# Shaping a nanobody against an AbiEii/AbiGii toxin

An aspartate near the end of a helix is the landmark of this site on a bacterial nucleotidyl transferase of the AbiEii/AbiGii toxin family. Around it lie a largely nonpolar helical surface and the protein's N-terminus.

Target sequence: MIQLDEILQDIEATSDLLERGVKLAGAVSKVFADAGHELVVVGGSAVEIYTEGAYMSGDIDFCRRNLAPIPLRQAQDIMSLLGATGGPRSWKVAGLYIDLLGLLENESLAPCRTIDTPYGPVTVMPPELVLVERALSAFYPQVSQDARDVAQKMLVACISGCTPVDWEEIDRLASLPEFNIKDELALLKKETEDELKKNN

Starting nanobody: QVQLVETGGGLVQPGGSLRLSCTASGFSVSIFYMTWYRQAPGKQRELVAVINPDDDSTNYTDSVRGRFTISRDNTKNMVYLQMNSLKPEDTAVYYCNVGPWLSWGQGTQVTVSS

The predicted pose of the binder on its target:
């Protein structure tokens, strides 16, 4: 029998921020799954996971996968068991910040990925979709060097094979009307490939 | 502190009935999936029944389907397992559970013997 208090103490004592965040994501995902709610790590937290910490996020961002919303009272009860403060959207748990963002609305044909943690499996937004969303942020509504740097870190992980991806699915997503960044992504990918060749 | 206490076990003849109770403290039984497991001597612990937090829908392992009924009383913060048409192979220690690392109960012995 593993006590939730012991898990939270371990997380709070973990000095490596990637390891701490991954442990917390596992514990939170498990408690919500035990309440019937599948969470998915999204946004900057997904980039952090797929780049193995080359990009560092400030918060752990979750969406729900189920269409039914998490009742506010149930979310508050669950977060109370985790020792959380704040809410109803942003919480502090074990020294880290968690956002509960709502429904995961964009669907890739490639599956979400699952990573194992000491405290349970974590479902993560498909890396194909993460890459396309980050590439979109690099160029629109205005060119952003900070967002471009994030997209390039994600591209390094994808190109190197650290995070295996379906490039046909990436092309499909990039061509969808809501993204429409196929040419921009191709340019960024070529720039990233050229930079990787210089460093070899 | 999260705690689960099982009661209601005992010795019963084949074909008989028992009702097991699980009293929860430290959390509401309405929040999570609540499950009954059992462990027979020399065997692995197996899932028996589960009740869903959203709509109180239930599921059962095949060997007990139609004979056992899981239910929940949110007012008393209790979960029940009604066991009918008991067979010798139902002999086990029965455990209430609220997730692998949240809490287990101490268990209650059920013995089905002539």
């Amino acid at each position: 029998m593993i006590q939730l208090d012991e898990i939270l103490q371990d997380i709070e004592a973990t000095s490596d921020l990637l390891e701490r965040g991954v442990k917390l994501a596992g514990a939170v995902s498990k408690v919500f799954a035990d309440a019937g709610h599948e969470l998915v790590v999204v946004g900057g937290s997904a980039v952090e996971i797929y780049t193995e910490g080359a990009y560092m996020s400030g918060d752990i961002d979750f969406c729900r996968r189920n269409l039914a919303p998490i009742p506010l009272r149930q979310a508050q009860d669950i977060m109370s068991l985790l020792g959380a403060t704040g809410g109803p959207r942003s919480w502090k748990v074990a020294g880290l910040y968690i956002d509960l963002l709502g429904l995961l609305e964009n669907e890739s044909l490639a599956p979400c990925r699952t990573i194992d943690t000491p405290y349970g499996p974590v479902t993560v937004m498909p890396p194909e979709l993460v890459l396309v969303e980050r590439a979109l942020s690099a160029f629109y509504p205005q060119v952003s060097q900070d967002a471009r740097d994030v997209a390039q870190k994600m591209l390094v992980a994808c190109i190197s094979g650290c995070t295996p991806v379906d490039w046909e699915e990436i092309d499909r997503l990039a061509s969808l009307p809501e993204f429409n960044i196929k040419d921009e992504l191709a340019l960024l990918k070529k720039e990233t490939e050229d930079e990787l060749k210089k460093n070899n | 502190q999260v705690q689960l206490v099982e009661t209601g076990g005992g010795l019963v003849q084949p074909g008989g009935s028992l009702r097991l109770s699980c009293t929860a403290s430290g959390f509401s039984v309405s929040i999570f999936y609540m499950t009954w497991y059992r462990q027979a001597p020399g065997k692995q612990r197996e899932l028996v029944a589960v009740i869903n937090p959203d709509d109180d829908s239930t599921n059962y392992t095949d060997s007990v389907r139609g004979r056992f009924t899981i239910s929940r009383d949110n007012t008393k913060n209790m979960v029940y397992l009604q066991m009918n048409s008991l067979k010798p192979e139902d002999t086990a220690v029965y455990y209430c559970n609220v997730g692998p690392w949240l809490s287990w109960g101490q268990g209650t012995q059920v013995t089905v013997s002539s």

Residues are numbered sequentially along each chain, without an antibody numbering scheme. All structures and binding changes here are computed, not measured.

At the outset, the nanobody's CDR1 rests Ile31 and Phe32 on the target's helices, while its Tyr33 forms a main-chain hydrogen bond with that aspartate, Asp34. In CDR3, Trp101 lies against target Leu4, Ile7, Ala27, Lys30 and Val31. Each variant is built on the running best and compared with it.

## 1. I31H+S103P

This pair is predicted to impair binding. The model cannot place the variant reliably, so its new contacts are unknown. Histidine is more polar than Ile31, which lies against target Asp77 and Ile78, and proline constrains CDR3 where Ser103 only grazes target Met1. Either could be responsible.

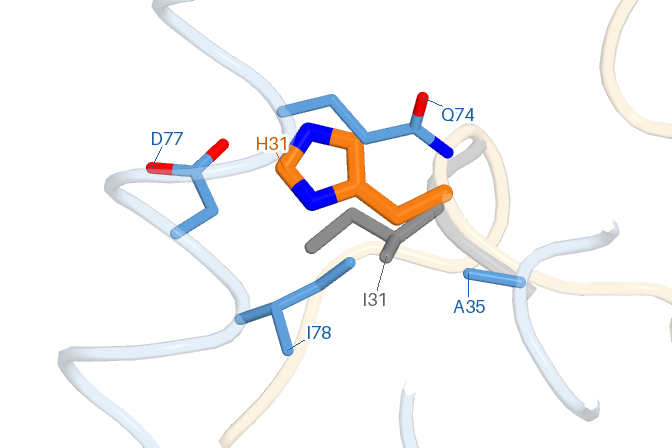
I31H, overlaid on the earlier pose near Gln74, Asp77 and Ile78, with the old side chain gray, the new one orange and target residues blue. In every panel, a dashed line is a polar contact in that particular model; the discussion ignores those that don't recur across predictions.

## 2. Y33T+L102I

Predicted affinity decreases, and the pose is uncertain. Threonine removes the CDR1 ring that covers target Asp34 and Gly36, while isoleucine reshapes the CDR3 contact with target Leu4. Their effects cannot be separated, and the starting design stays.

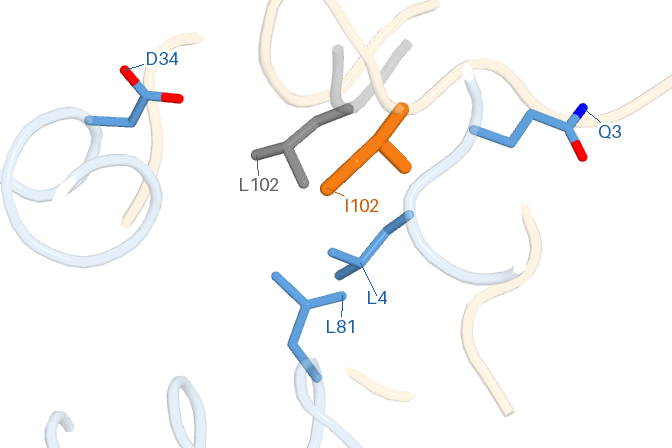
L102I with target Gln3, Leu4, Asp34 and Leu81.

## 3. F32N+G99S+P100S

The variant is predicted to bind more weakly, with no dependable pose. The nanobody's Phe32 sits among target Val31, Asp34, Ala35 and Leu81, a mostly greasy patch that a small amide probably suits poorly. Gly99 and Pro100 make only glancing contacts, though replacing them could alter CDR3's shape.

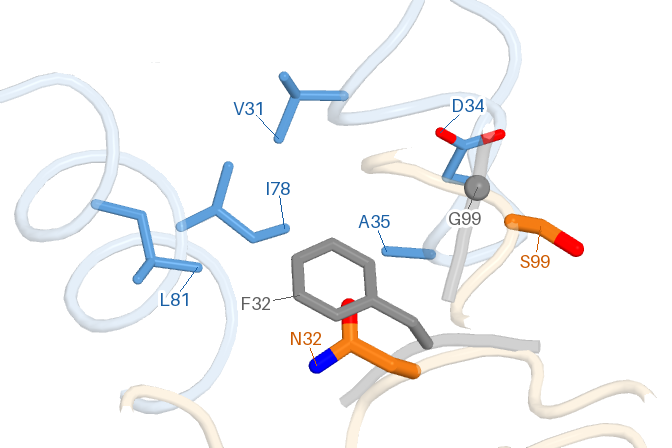
F32N and G99S, overlaid on the earlier pose near target Val31, Asp34, Ala35 and Leu81.

## 4. Y33F

Removing this hydroxyl is predicted to improve binding, and the variant becomes the running best. Phe33 keeps both the main-chain hydrogen bond to target Asp34 and the packing on Asp34 and Gly36, while the nanobody's Ile31 slips off target Ile78. The ring appears sufficient here, but the contacts do not explain the gain.

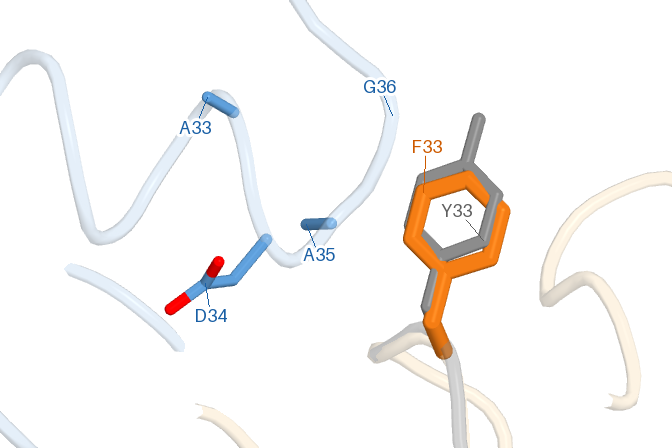
Y33F beside target Ala33, Asp34, Ala35 and Gly36.

## 5. W101Y

Predicted affinity decreases sharply, and no reliable pose emerges. In the running best, Trp101 hydrogen-bonds through its backbone to target Leu4 and spreads across Leu4, Ile7, Ala27, Lys30 and Val31. With the rest of this CDR3 unchanged, the smaller ring may fill that space poorly.

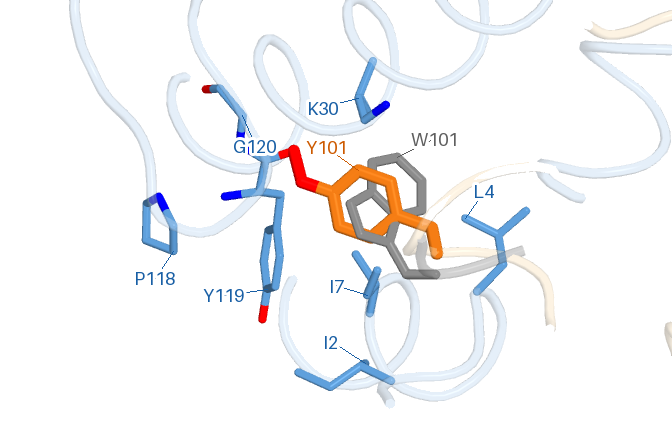
W101Y among target Leu4, Ile7, Lys30 and Tyr119.

## 6. P100S+W101Y+L102I

Together, these mutations are predicted to be advantageous, and all three enter the running best. Tyr101 keeps the backbone bond to target Leu4 and the packing on Leu4, Ile7 and Lys30. It gives up Ala27 and Val31, but reaches Ile2 and Tyr119 and hydrogen-bonds to the latter's backbone.

Where Pro100 simply leaned on target Lys30, Ser100 adds a hydrogen bond to it and a backbone bond to Asp34. Ile102 loses the contact with Leu4 and only brushes the target. In CDR1, Ile31 regains target Ile78 but loses a backbone bond to Gln74.

Since W101Y alone is predicted to be damaging, tyrosine apparently depends on its neighbours. Replacing proline may let the loop settle differently, though neither flanking mutation is isolated.

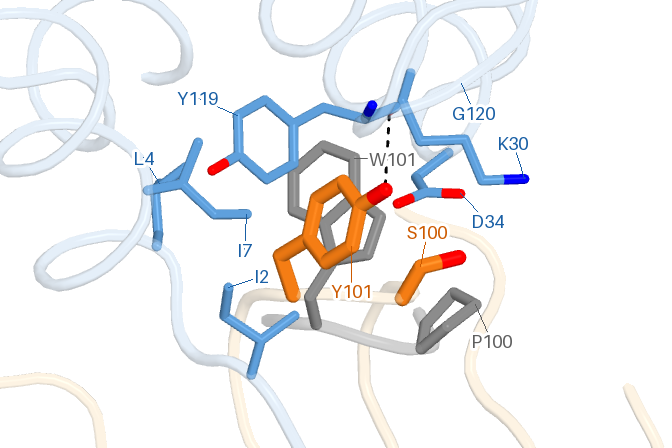
W101Y and P100S with target Leu4, Lys30, Asp34 and Tyr119.

## 7. G26Y+F32M+I102F

This combination is predicted to be severely damaging, and the model finds no convincing placement. Methionine replaces the flat Phe32 ring, which lies on target Asp34, Ala35, Ile78 and Leu81, with a flexible chain. The other mutations add bulky rings where Gly26 and Ile102 hardly meet the target, so crowding is also possible.

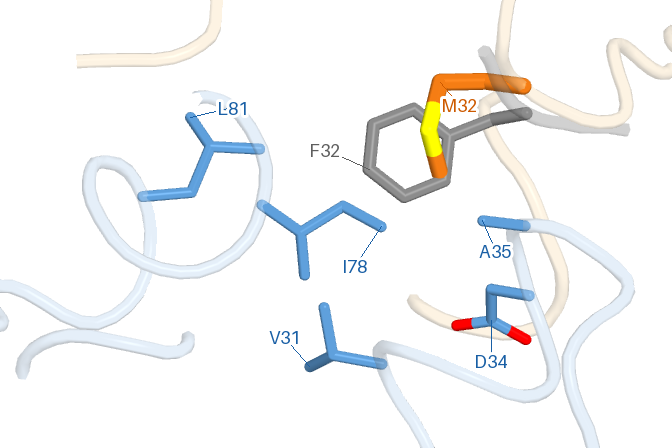
F32M, overlaid on the earlier pose near target Asp34, Ala35, Ile78 and Leu81.

## 8. I31V+F33L+S103D

The variant is predicted to bind much more weakly, and its pose is unresolved. Valine shortens the side chain resting on target Gln74, Asp77 and Ile78, and leucine removes the ring over Asp34 and Gly36. Asp103 adds a charge near target Gln3. Thinner CDR1 packing is one plausible cause.

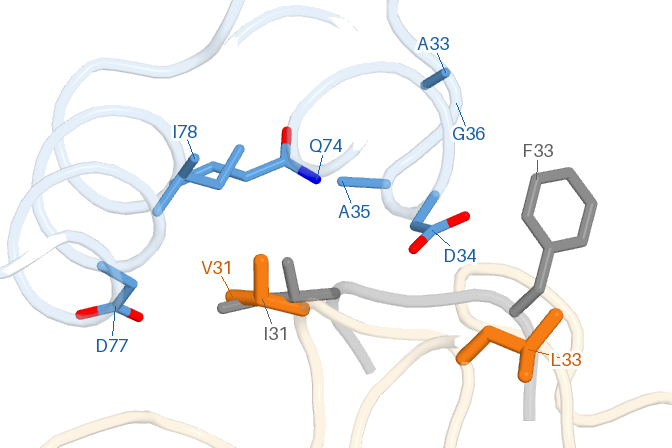
I31V and F33L with target Asp34, Gly36, Gln74, Asp77 and Ile78.

## 9. S28T+F33Y+Y101F

Here predicted affinity decreases steeply. Position 28 stays clear of the target, and Tyr33 makes the same contacts as Phe33, although it reverses the favorable mutation of variant 4.

Phe101 still touches target Ile7, Lys30 and Tyr119, but loses Ile2, Leu4 and both hydrogen bonds. The nanobody's Ser100 also lets go of Lys30, and its Ile31 of Ile78. The tyrosine hydroxyl may help seat CDR3, but it is not the only change.

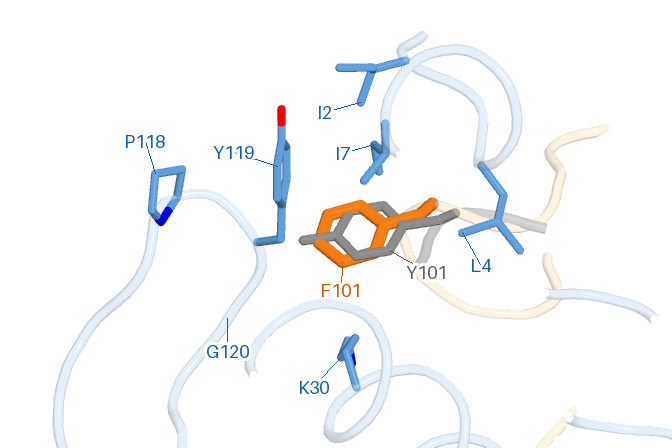
Y101F among target Ile2, Leu4, Ile7, Lys30 and Tyr119.

## 10. F32I

This single mutation is predicted to impair binding. Ile32 keeps target Asp34 and Ala35 but no longer reaches Ile78 or Leu81, and the adjacent Phe33 loses Gly36. New contacts from the nanobody's Ile31 to Leu81, Pro53 to Ala35 and Ser100 to Asp34 do not compensate. The phenyl ring seems to bridge two target helices in a way that a shorter, branched chain cannot.

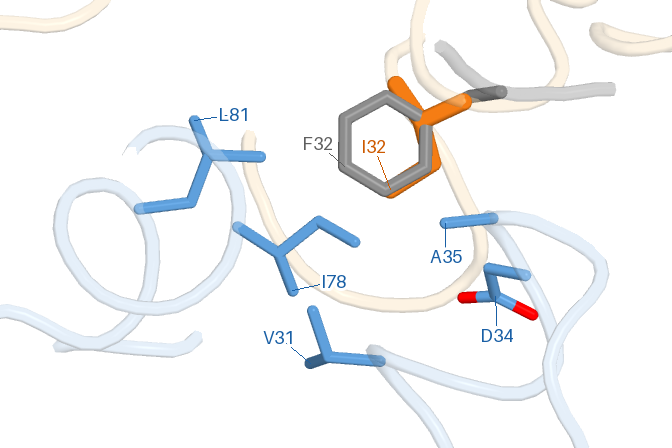
F32I with target Val31, Asp34, Ala35, Ile78 and Leu81.

## 11. I31L+F33L+G99N

A large decrease in affinity is predicted, with no trustworthy pose. Leucine changes the shape presented to target Gln74, Asp77 and Ile78, and again displaces the ring at position 33. Asparagine replaces a glycine that skims target Asp34 and may give CDR3 needed flexibility. The cause remains open.

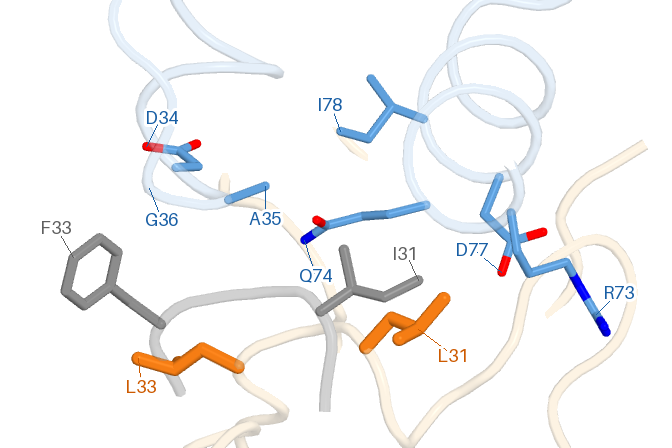
I31L and F33L with target Asp34, Gly36, Gln74, Asp77 and Ile78.

## 12. P53Y+S100E+Y101F

These mutations are predicted to impair binding badly. Several contacts are nevertheless gained: Tyr53 reaches target Ala35, Gly36 and Gln74, where proline only grazed Ala35, and Glu100 turns serine's hydrogen bond with Lys30 into a salt bridge. The nanobody's Ile31 also recovers its backbone bond to Gln74.

Phe101 keeps the backbone bond to target Leu4 but loses its packing there and the hydrogen bond to Tyr119. Those losses echo variant 9 and again suggest a role for the hydroxyl, although the new bulk or charge could also carry a cost.

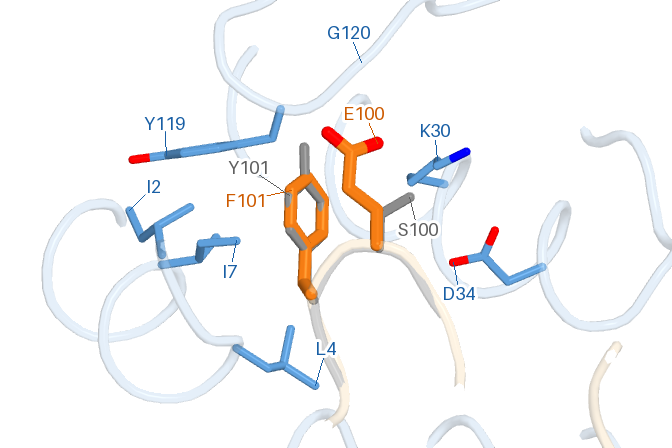
Y101F and S100E with target Leu4, Lys30, Asp34 and Tyr119.

## 13. G26R+F33W+Y101L

The variant is predicted to bind far more weakly and cannot be placed with confidence. Leu101 has neither the ring nor the hydroxyl that Tyr101 presents to target Tyr119. Trp33 enlarges the ring over Asp34, and Arg26 brings a charge near nonpolar Leu81. Any of these might disturb the fit.

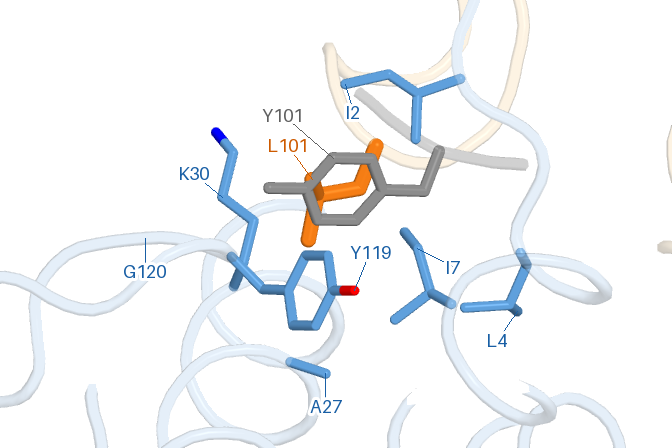
Y101L among target Leu4, Ile7, Lys30 and Tyr119.

## 14. F33T+S100D+Y101F

Predicted affinity decreases markedly, and the pose is in doubt. The nanobody loses both its ring at position 33 and its hydroxyl at 101. Asp100 could in principle pair with target Lys30, but it would also sit near the like-charged Asp34.

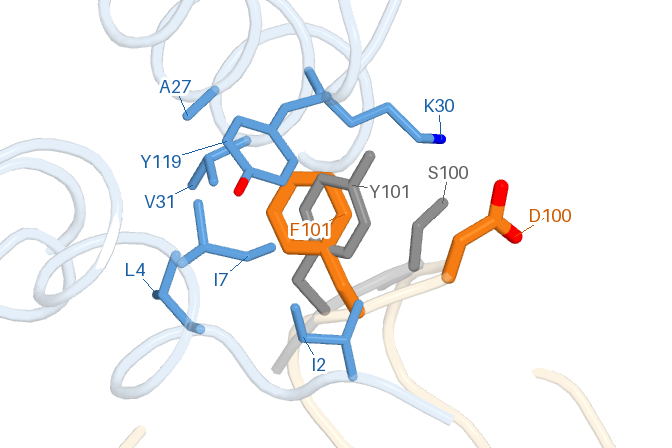
Y101F and S100D with target Leu4, Ile7, Lys30 and Tyr119.

## 15. N52Q+P53G

This CDR2 pair is predicted to improve binding greatly and joins the running best. Neither Gln52 nor Gly53 holds a lasting contact with the target, and proline's slight touch on Ala35 disappears.

The changes show up elsewhere. The nanobody's Ile102 now nestles against target Leu4 and Val31, and Ser100 trades its hydrogen bond to Lys30 for one to Asp34. Phe33 loses Gly36, and Tyr101 loses Ile2. A more flexible CDR2 may let the whole nanobody reseat, but this is an inference, and neither mutation can take the credit alone.

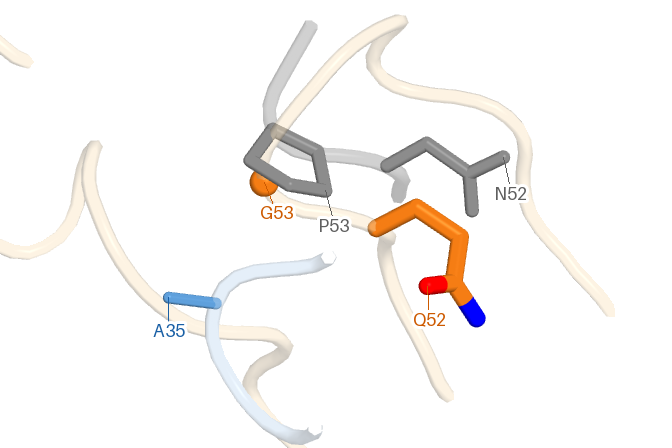
P53G and N52Q near target Ala35.

## What this target wants

The best design overall is variant 15, carrying Y33F+N52Q+P53G+P100S+W101Y+L102I. It is predicted to bind much more tightly than the starting nanobody, with a confidently modelled interface.

Final nanobody: QVQLVETGGGLVQPGGSLRLSCTASGFSVSIFFMTWYRQAPGKQRELVAVIQGDDDSTNYTDSVRGRFTISRDNTKNMVYLQMNSLKPEDTAVYYCNVGSYISWGQGTQVTVSS

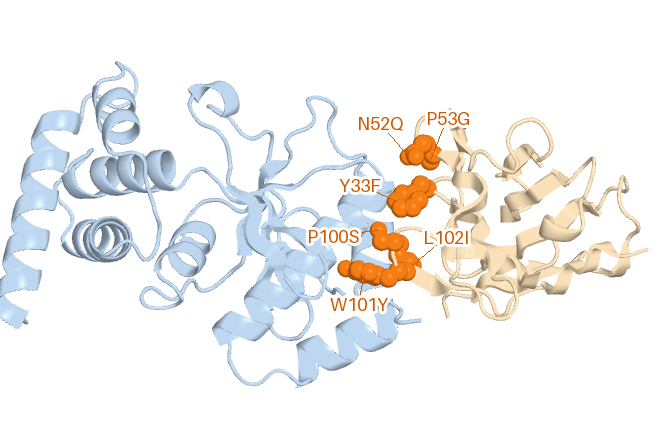
The final complex, with the target pale blue, the nanobody pale orange and side chains that differ from the start as orange spheres.

In CDR1, the predictions favor hydrophobic side chains of particular shapes. Ile31 rests on target Gln74, Asp77 and Ile78, and Phe32 spans Val31, Asp34, Ala35, Ile78 and Leu81, with Phe27 also touching Leu81. Position 33 does best as phenylalanine, its backbone bonded to Asp34.

In CDR3, they favor Ser100, Tyr101 and Ile102 as a set: a small polar residue beside target Lys30 and Asp34, a ring that hydrogen-bonds to Tyr119's backbone, and an aliphatic group on Leu4 and Val31. The target's N-terminus is held too, with Gln3 bonded to the nanobody's Ser103 and Trp104, and Met1 against framework Arg45, Tyr95 and Trp104. In CDR2, the favored Gln52 and Gly53 need no direct contact.

The predictions argue against replacing Phe32 and against introducing Tyr101 without its neighbours. Variants that replace Ile31, put a nonaromatic residue at 33, remove Tyr101's hydroxyl or make position 100 acidic also all fare worse, though always alongside other mutations, so those cautions are less certain.